Mutational analysis of a minibinder designed against gluconokinase

The target is gluconokinase from Autobranchia, with the sequence: MIFVIMGVCGSGKSTVGSALAEKLEVAFRDADDFHSKENKEKMSQGIPLTDRDRLPWLLAIHEYMRWLSQGGKSGVVTCSALKKMYRDILVHGSPLASCHDLGIQDIVFVLLHGDREVLQERMRLRQGHFMPSTLLDSQLATLERPTNDEKCVQLDINQPCEDLVEQIIGKTKVLL

The starting binder has the sequence: SELKYFDFDEENESEELRRMLAKARRRRAKFKRVRAKSSSPEDIEILDIFIKVIKQHAEDAREAIREVLAQ

Predicted starting complex, target first:
């Protein structure tokens, strides 16, 4: 089982994802580590990434997850994965239907969601320095919630991390 | 190289890498065939990006195999 912990900034992806990976004794990867040097430079300069900038990044993550799946391995990846197009690349390795194969069969997305006010307060407490609310609002506007044809568990962040981890494990056992 | 995030089994590293290389080559060939049939400029641009990334992934796997065999 490959868990993709998704959601906007402030949703607690890294906290929940690392705790889940520790409990399951599996690898934890932050998807942002897969970005090219060029994309990391754009982000450090405050330049928004385009969908085209994201394509190589999403494909690199897909190749990692494909390796996990084909090796019978489990893992946790944190990725905002805000658009369905991004999630299609993560599962199938292409946004184009003509290039889709069966895809990776054992991916589950875990959407961490919450009210804007909760998300903003978490960002403030977690950063140790100021983070602009414009980033949160941009990500909330971008978020396309998973559809019924996607393997997804949606959880409210307004609860302890330990409870979120237990709910992920319990709900995903039924999907296996 | 993204291969640094892959936790290869030490016993099977060379076999895992060869399998990855073969799969990457097959996927690259599929993207090239779809590209050749496409008339959409947007789709062609996307396919060119994917072909380039898969080519680099295959090259990284081949280089990793050489390093394993040199030991």
């Amino acid at each position: 089982m490959i868990f993709v912990i998704m959601g906007v900034c402030g949703s607690g992806k890294s906290t929940v994802g690392s705790a889940l990976a520790e409990k399951l004794e599996v690898a934890f990867r932050d998807a942002d580590d897969f970005h090219s040097k060029e994309n990391k430079e754009k982000m450090s300069q405050g330049i928004p990434l385009t969908d085209r900038d994201r394509l190589p990044w999403l494909l690199a993550i897909h190749e990692y997850m494909r390796w996990l799946s084909q090796g019978g391995k489990s893992g946790v990846v944190t990725c905002s994965a805000l658009k369905k197009m991004y999630r299609d690349i993560l599962v199938h390795g292409s946004p184009l239907a003509s290039c889709h194969d069966l895809g990776i069969q054992d991916i589950v997305f875990v959407l961490l969601h919450g009210d804007r006010e909760v998300l903003q307060e978490r960002m403030r407490l977690r950063q140790g320095h100021f983070m602009p609310s414009t980033l949160l609002d941009s990500q909330l506007a971008t978020l396309e919630r998973p559809t019924n044809d996607e393997k997804c568990v949606q959880l409210d962040i307004n609860q302890p991390c330990e409870d979120l981890v237990e709910q992920i494990i319990g709900k995903t056992k039924v999907l296996l | 190289s993204e291969l640094k995030y892959f936790d290869f089994d030490e016993e099977n590293e060379s076999e895992e890498l060869r399998r990855m290389l073969a799969k990457a080559r097959r996927r690259r060939a599929k993207f090239k065939r779809v590209r050749a049939k496409s008339s959409s400029p947007e789709d062609i641009e996307i396919l060119d990006i994917f072909i380039k990334v898969i080519k680099q992934h295959a090259e990284d796997a081949r280089e990793a195999i050489r390093e394993v065999l040199a030991q």

All structures and binding effects below are computed, and confirming them would take experiments.

If the binder takes on F8Y, its engagement with the target is predicted to be greatly impaired. F8, in the binder's N-terminal loop, rests against target W67, and tyrosine does the same. Binder E16 loses its hydrogen bond to W67, although binder D7 gains contacts with target W67 and K73. The added hydroxyl may be unwelcome beside the largely nonpolar indole ring.

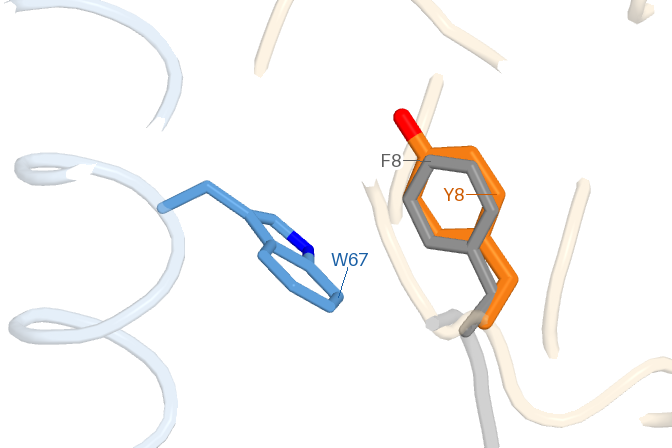
F8Y beside target W67, with the old side chain in gray, the new one in orange and the target residue in blue. The close-ups each come from a single predicted structure, whose polar contacts are dashed; some don't hold up in repeat predictions, and the text doesn't count them.

Taken on its own, F31M appears to disfavor binding in the model. F31, in the binder's first helix, lies against target S94 and C99, whereas methionine only grazes these residues and G93. A flexible chain probably covers this target loop less well than a broad ring.

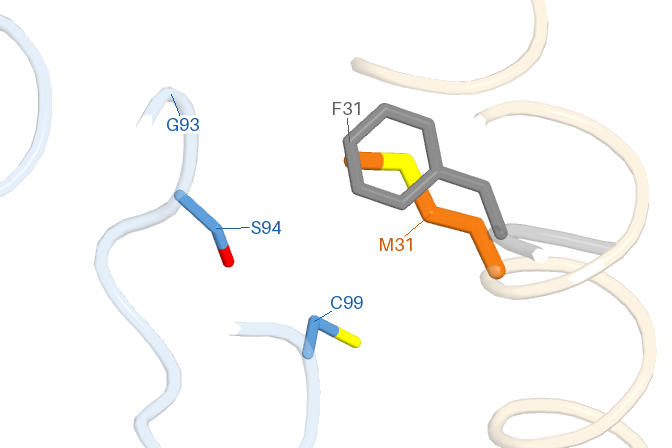
F31M with target G93, S94 and C99.

Put simply, E2M/Y5L is expected to make the binder stick much more tightly, and this mutant becomes the working design. In the binder's loop, E2 touches target F34, while M2 lies against target A60 and E63. Binder L5 keeps the backbone hydrogen bond to target R29 and the packing against R29, D33 and F34, but lacks the tyrosine's hydrogen bond to the D33 backbone. Removing a negative charge near target D33 and E63 may help, though neither mutation is tested alone.

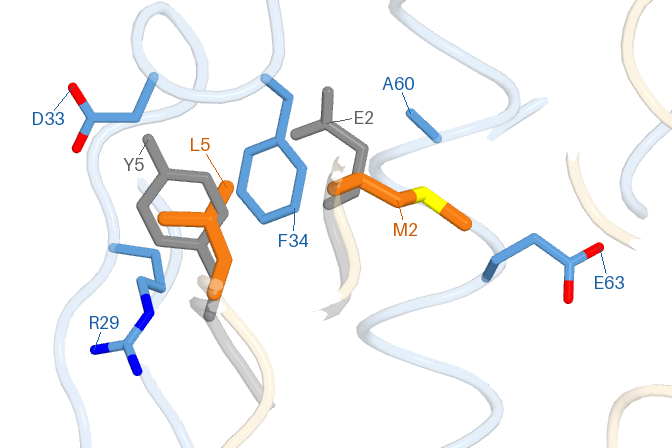
E2M/Y5L with target R29, D33, F34, A60 and E63.

Modeling suggests that, upon F6W, the binder loses affinity relative to the working design. Either ring at this loop position contacts target E63, Y64 and W67. With tryptophan, however, binder M2 moves from target A60 and E63 to F34, and binder H57 leaves target L59, so the larger ring may displace its neighbors.

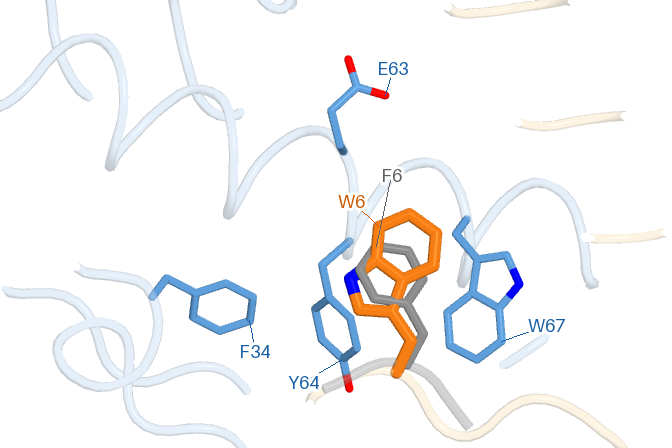
F6W with target F34, E63, Y64 and W67.

If the binder acquires R27Q, its predicted engagement is enhanced, and the mutation joins the working design. R27, in the binder's first helix, forms a salt bridge with target E63 and a hydrogen bond to the G93 backbone, but sits near the positive target R66. Glutamine only brushes target H92 and G93, and binder K23 takes over the bridge to E63. Relief of charge repulsion plausibly outweighs the lost contacts.

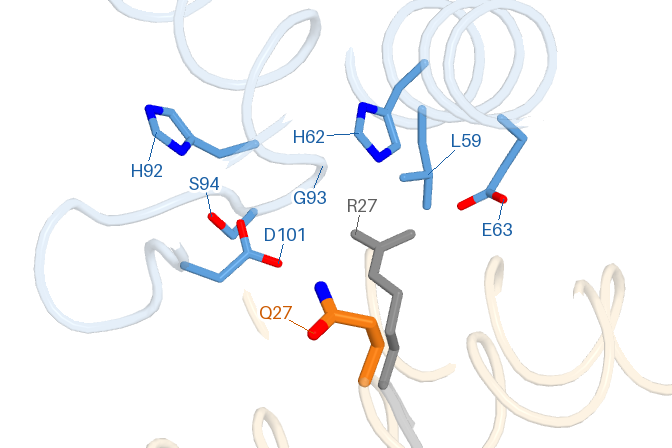
R27Q with nearby target residues, including E63, H92 and G93.

Taken together, F8H/F31M appears to strongly disfavor binding in the model. The more polar histidine fails to hold the contact that binder F8 makes with target W67. Binder M31 reaches target S94 and C99 but not P95, which F31 also touches in the working design. F31M is unfavorable alone in the starting design, so both mutations may contribute.

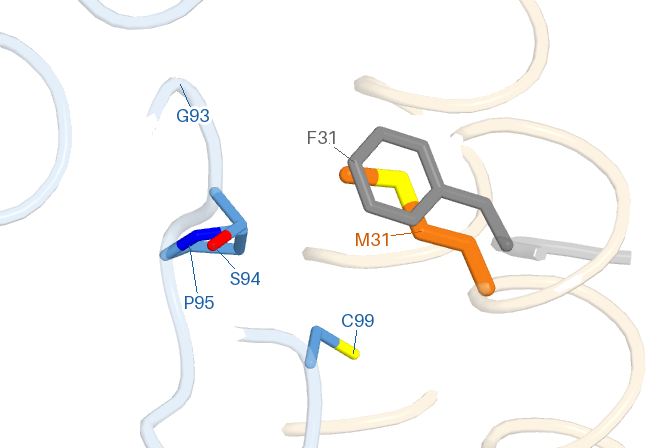
F31M with target G93, S94, P95 and C99.

In short, K30V/I46F is predicted to make the binder stick far less tightly. In the first helix, valine gives up the packing and hydrogen bond between binder K30 and target C99. In the second, phenylalanine keeps the contact of binder I46 with target L55 but trades P95 for M85, while binder F50 leaves target L59. A looser hold on the target loop bearing P95 and C99 could account for the result.

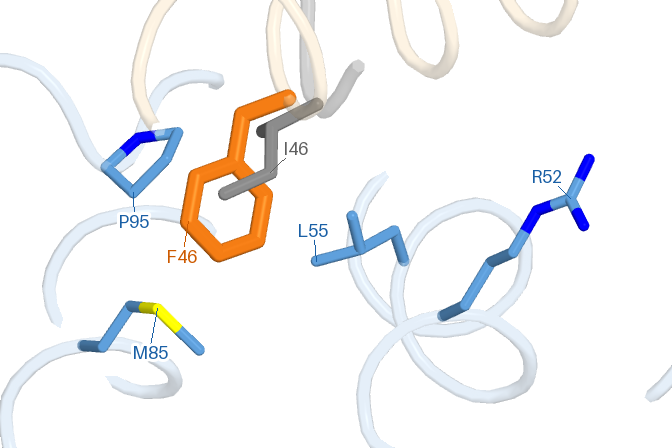
I46F with target R52, L55, M85 and P95.

Modeling suggests that, when F8Y is applied to the current working design, the binder loses much of its affinity. Tyrosine again lies against target W67, and this time no other contact changes. The contacts therefore do not explain the penalty, although the cost of partly burying a hydroxyl might.

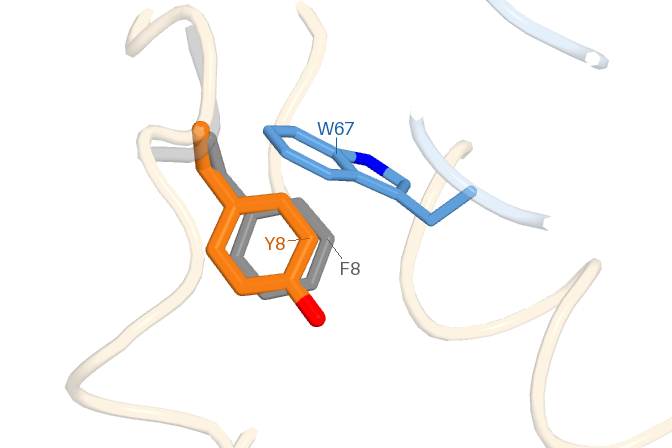
F8Y beside target W67.

If the binder takes on D7L/K30N/F31M/L47T, its engagement is expected to be severely impaired. In the working design, binder D7 pairs with target R29, binder K30 and F31 meet the target loop around C99, and binder L47 touches target L96. The mutant cannot be placed reliably on the target, so its contacts and the share of each mutation are unknown.

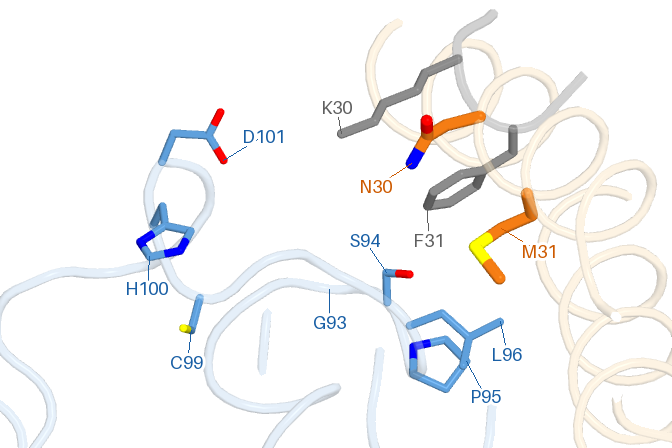
K30N/F31M with target loop residues, including S94, P95, C99 and D101.

By itself, V53T appears to be binding-neutral in the model, and it is not carried forward. Threonine resembles valine in shape and keeps this second-helix position against target P56 and L59. Elsewhere, binder K23 switches its salt bridge from target E63 to D101, and binder E16 loses its bridge to target K73, with no evident net cost.

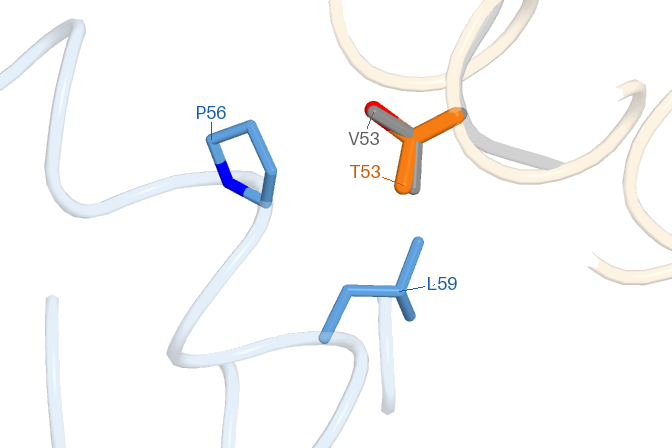
V53T with target P56 and L59.

Put simply, D7N/F8I/E16K/E45K is predicted to make the binder stick less tightly. The binder's D7, E16 and E45 form salt bridges with target R29, K73 and R52, respectively. These bridges disappear, and the new lysines face positive charges, which is probably unfavorable. Binder I8 keeps contact with target W67, and binder K16 and M20 also lie against that ring, perhaps limiting the damage.

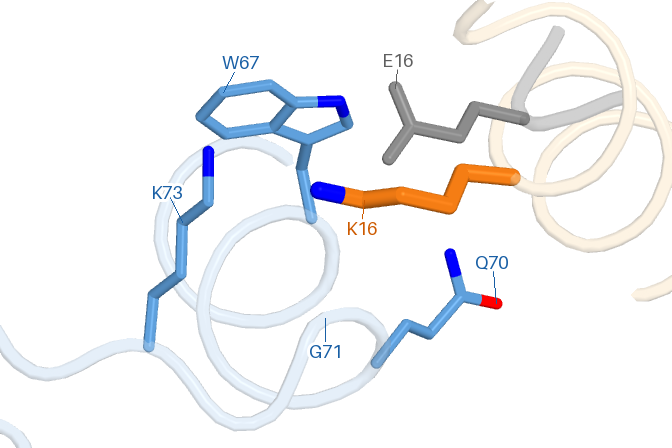
E16K with target W67, Q70, G71 and K73.

Modeling indicates that, upon D43S/I49M, the binder's affinity falls sharply. Both positions are in the second helix. The short serine scarcely reaches target L96, which binder D43 touches, and methionine keeps the contacts of binder I49 with target R52 and L55 but not P56. Poorer packing along this helix is a possible cause, although binder M2 and E16 also lose contacts.

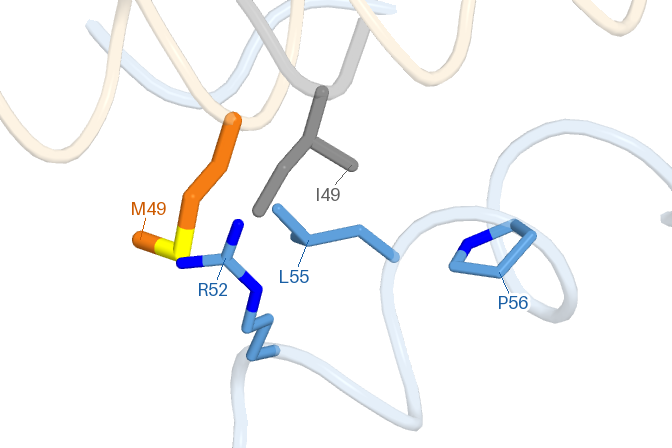
I49M with target R52, L55 and P56.

If the binder acquires F6S/E16F, its computed engagement is greatly impaired. Serine loses the packing of binder F6 against target E63, Y64 and W67, and neighboring binder L5 releases target R29, D33 and F34. Binder F16 still touches target W67 but cannot form the glutamate's hydrogen bond to it or the salt bridge to K73. The pattern suggests that the binder's loop loses an anchor.

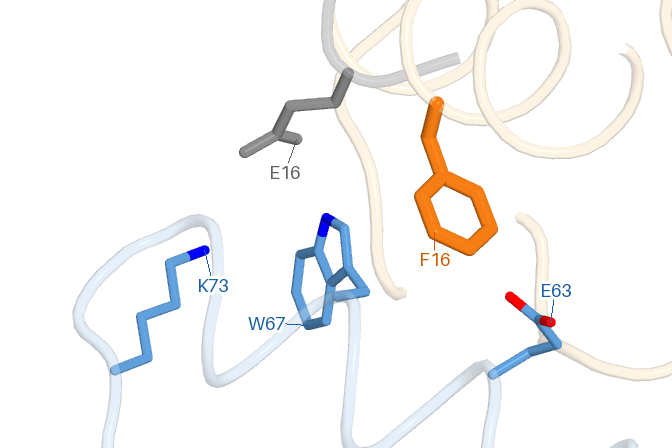
E16F with target E63, W67 and K73.

Taken as a set, F8E/F31Y/D43L/H57R is predicted to disfavor binding heavily. The original residues contact target W67, the loop around S94, L96 and L59, respectively. The model gives no dependable arrangement for the mutant complex. Placing charges against the nonpolar W67 and L59 is a plausible liability, but no single mutation can be blamed.

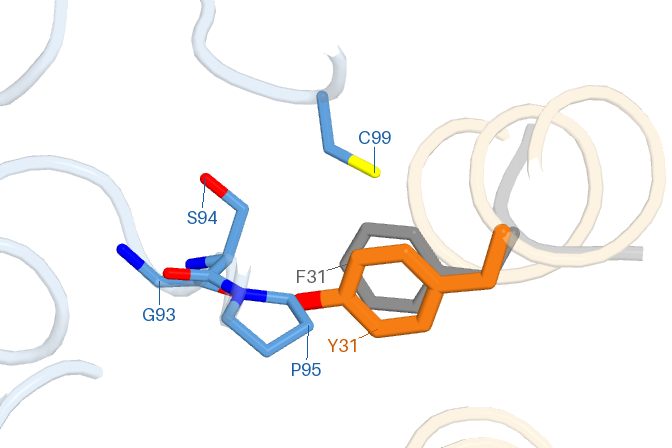
F31Y with target G93, S94, P95 and C99, the mutant being overlaid on the working design's pose.

In plain terms, E42K/H57F is expected to make the binder stick much less tightly. In the binder's second helix, E42 only skims target R52, and lysine finds no lasting partner. Binder H57 touches target L59, whereas phenylalanine lies against target E63, which binder M2 no longer reaches. A nonpolar ring beside a carboxylate may be a poor match, but these modest shifts do not fully explain so large a loss.

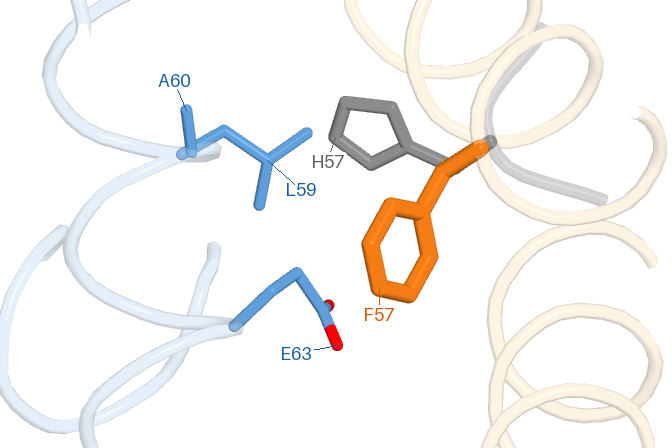
H57F with target L59, A60 and E63.

Modeling suggests that, upon F6I/F31Q, the binder loses much of its affinity. In the working design, binder F6 rests against target E63, Y64 and W67, and binder F31 covers target S94, P95 and C99. The mutant's position on the target is too uncertain for new contacts to be assigned. Removing both aromatic rings may weaken two separate patches of packing, in line with the other substitutions at these positions, but the share of each mutation is unknown.

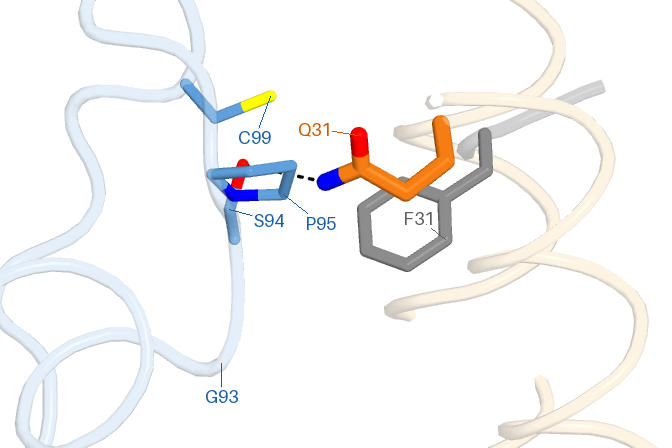
F31Q with target G93, S94, P95 and C99.

If the binder takes on L5Y/K23D/Q27R/F50I, its engagement is predicted to be enhanced, and this mutant becomes the working design. Binder Y5 restores the hydrogen bond to the target D33 backbone. Where binder K23 places a like charge near target R66, D23 forms a salt bridge with it and a hydrogen bond to target Q70. Binder R27 pairs again with target E63, and D23 may offset its closeness to R66, which would explain why arginine is acceptable here despite the earlier benefit of R27Q. The smaller binder I50 keeps target L59 and S94 but loses L55, I89 and P95. Binder M2 shifts to target F34, and binder K30 bridges to target D101. The individual contributions cannot be separated.

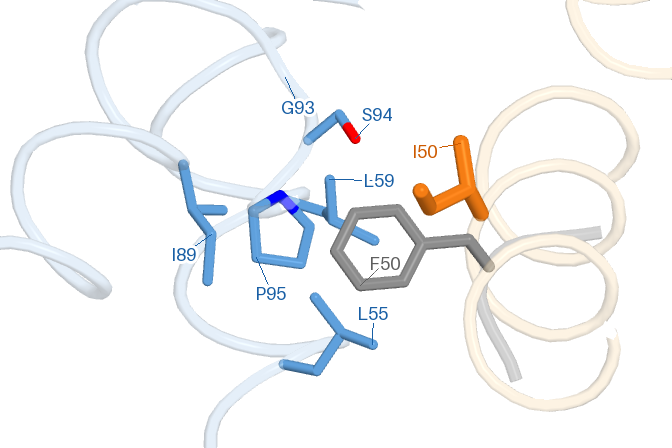
F50I with target L55, L59, I89, G93, S94 and P95.

This last mutant is the best of the series. It differs from the start by E2M/K23D/F50I, has a confidently modeled interface and is predicted to bind far better. Its sequence is: SMLKYFDFDEENESEELRRMLADARRRRAKFKRVRAKSSSPEDIEILDIIIKVIKQHAEDAREAIREVLAQ

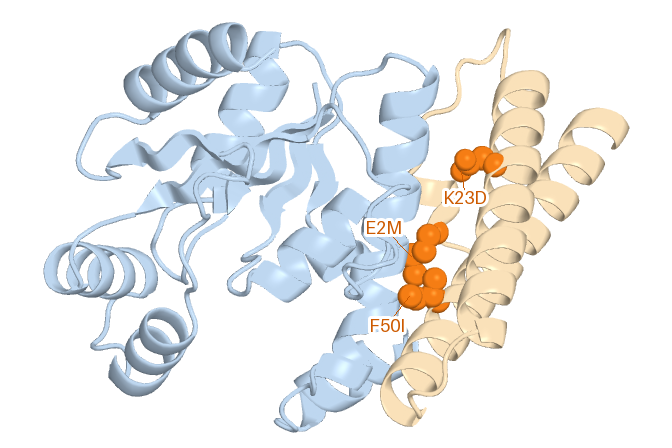
The final complex, with the target in pale blue, the binder in pale orange and the E2M/K23D/F50I side chains as orange spheres.

Overall, the predictions favor a binder that covers the target's nonpolar patches and complements the charges around them. At target W67, they favor phenylalanine at binder positions 6 and 8, since even the conservative F6W and F8Y lower predicted affinity. The target loop around S94 and C99 prefers phenylalanine to methionine at binder position 31. In the best design, the binder's branched nonpolar I46, L47, I49, I50 and V53 cover target L55, P56, L59, P95 and L96, and threonine is tolerated at position 53 in an earlier working design. Methionine at binder position 2 is common to all the improved designs, though its effect is never isolated.

Around these patches, the favored arrangement sets the binder's acidic D7, E16, D23 and E45 against target R29, K73, R66 and R52, and its basic R27 and K30 against target E63 and D101. The predictions argue against polar side chains at binder position 8 and uncompensated positive charge near target R66. With less certainty, because the evidence comes from combined mutations, they also argue against reversing the binder's acidic residues, shrinking its F6 or K30, and placing bulkier side chains at its positions 46 and 57.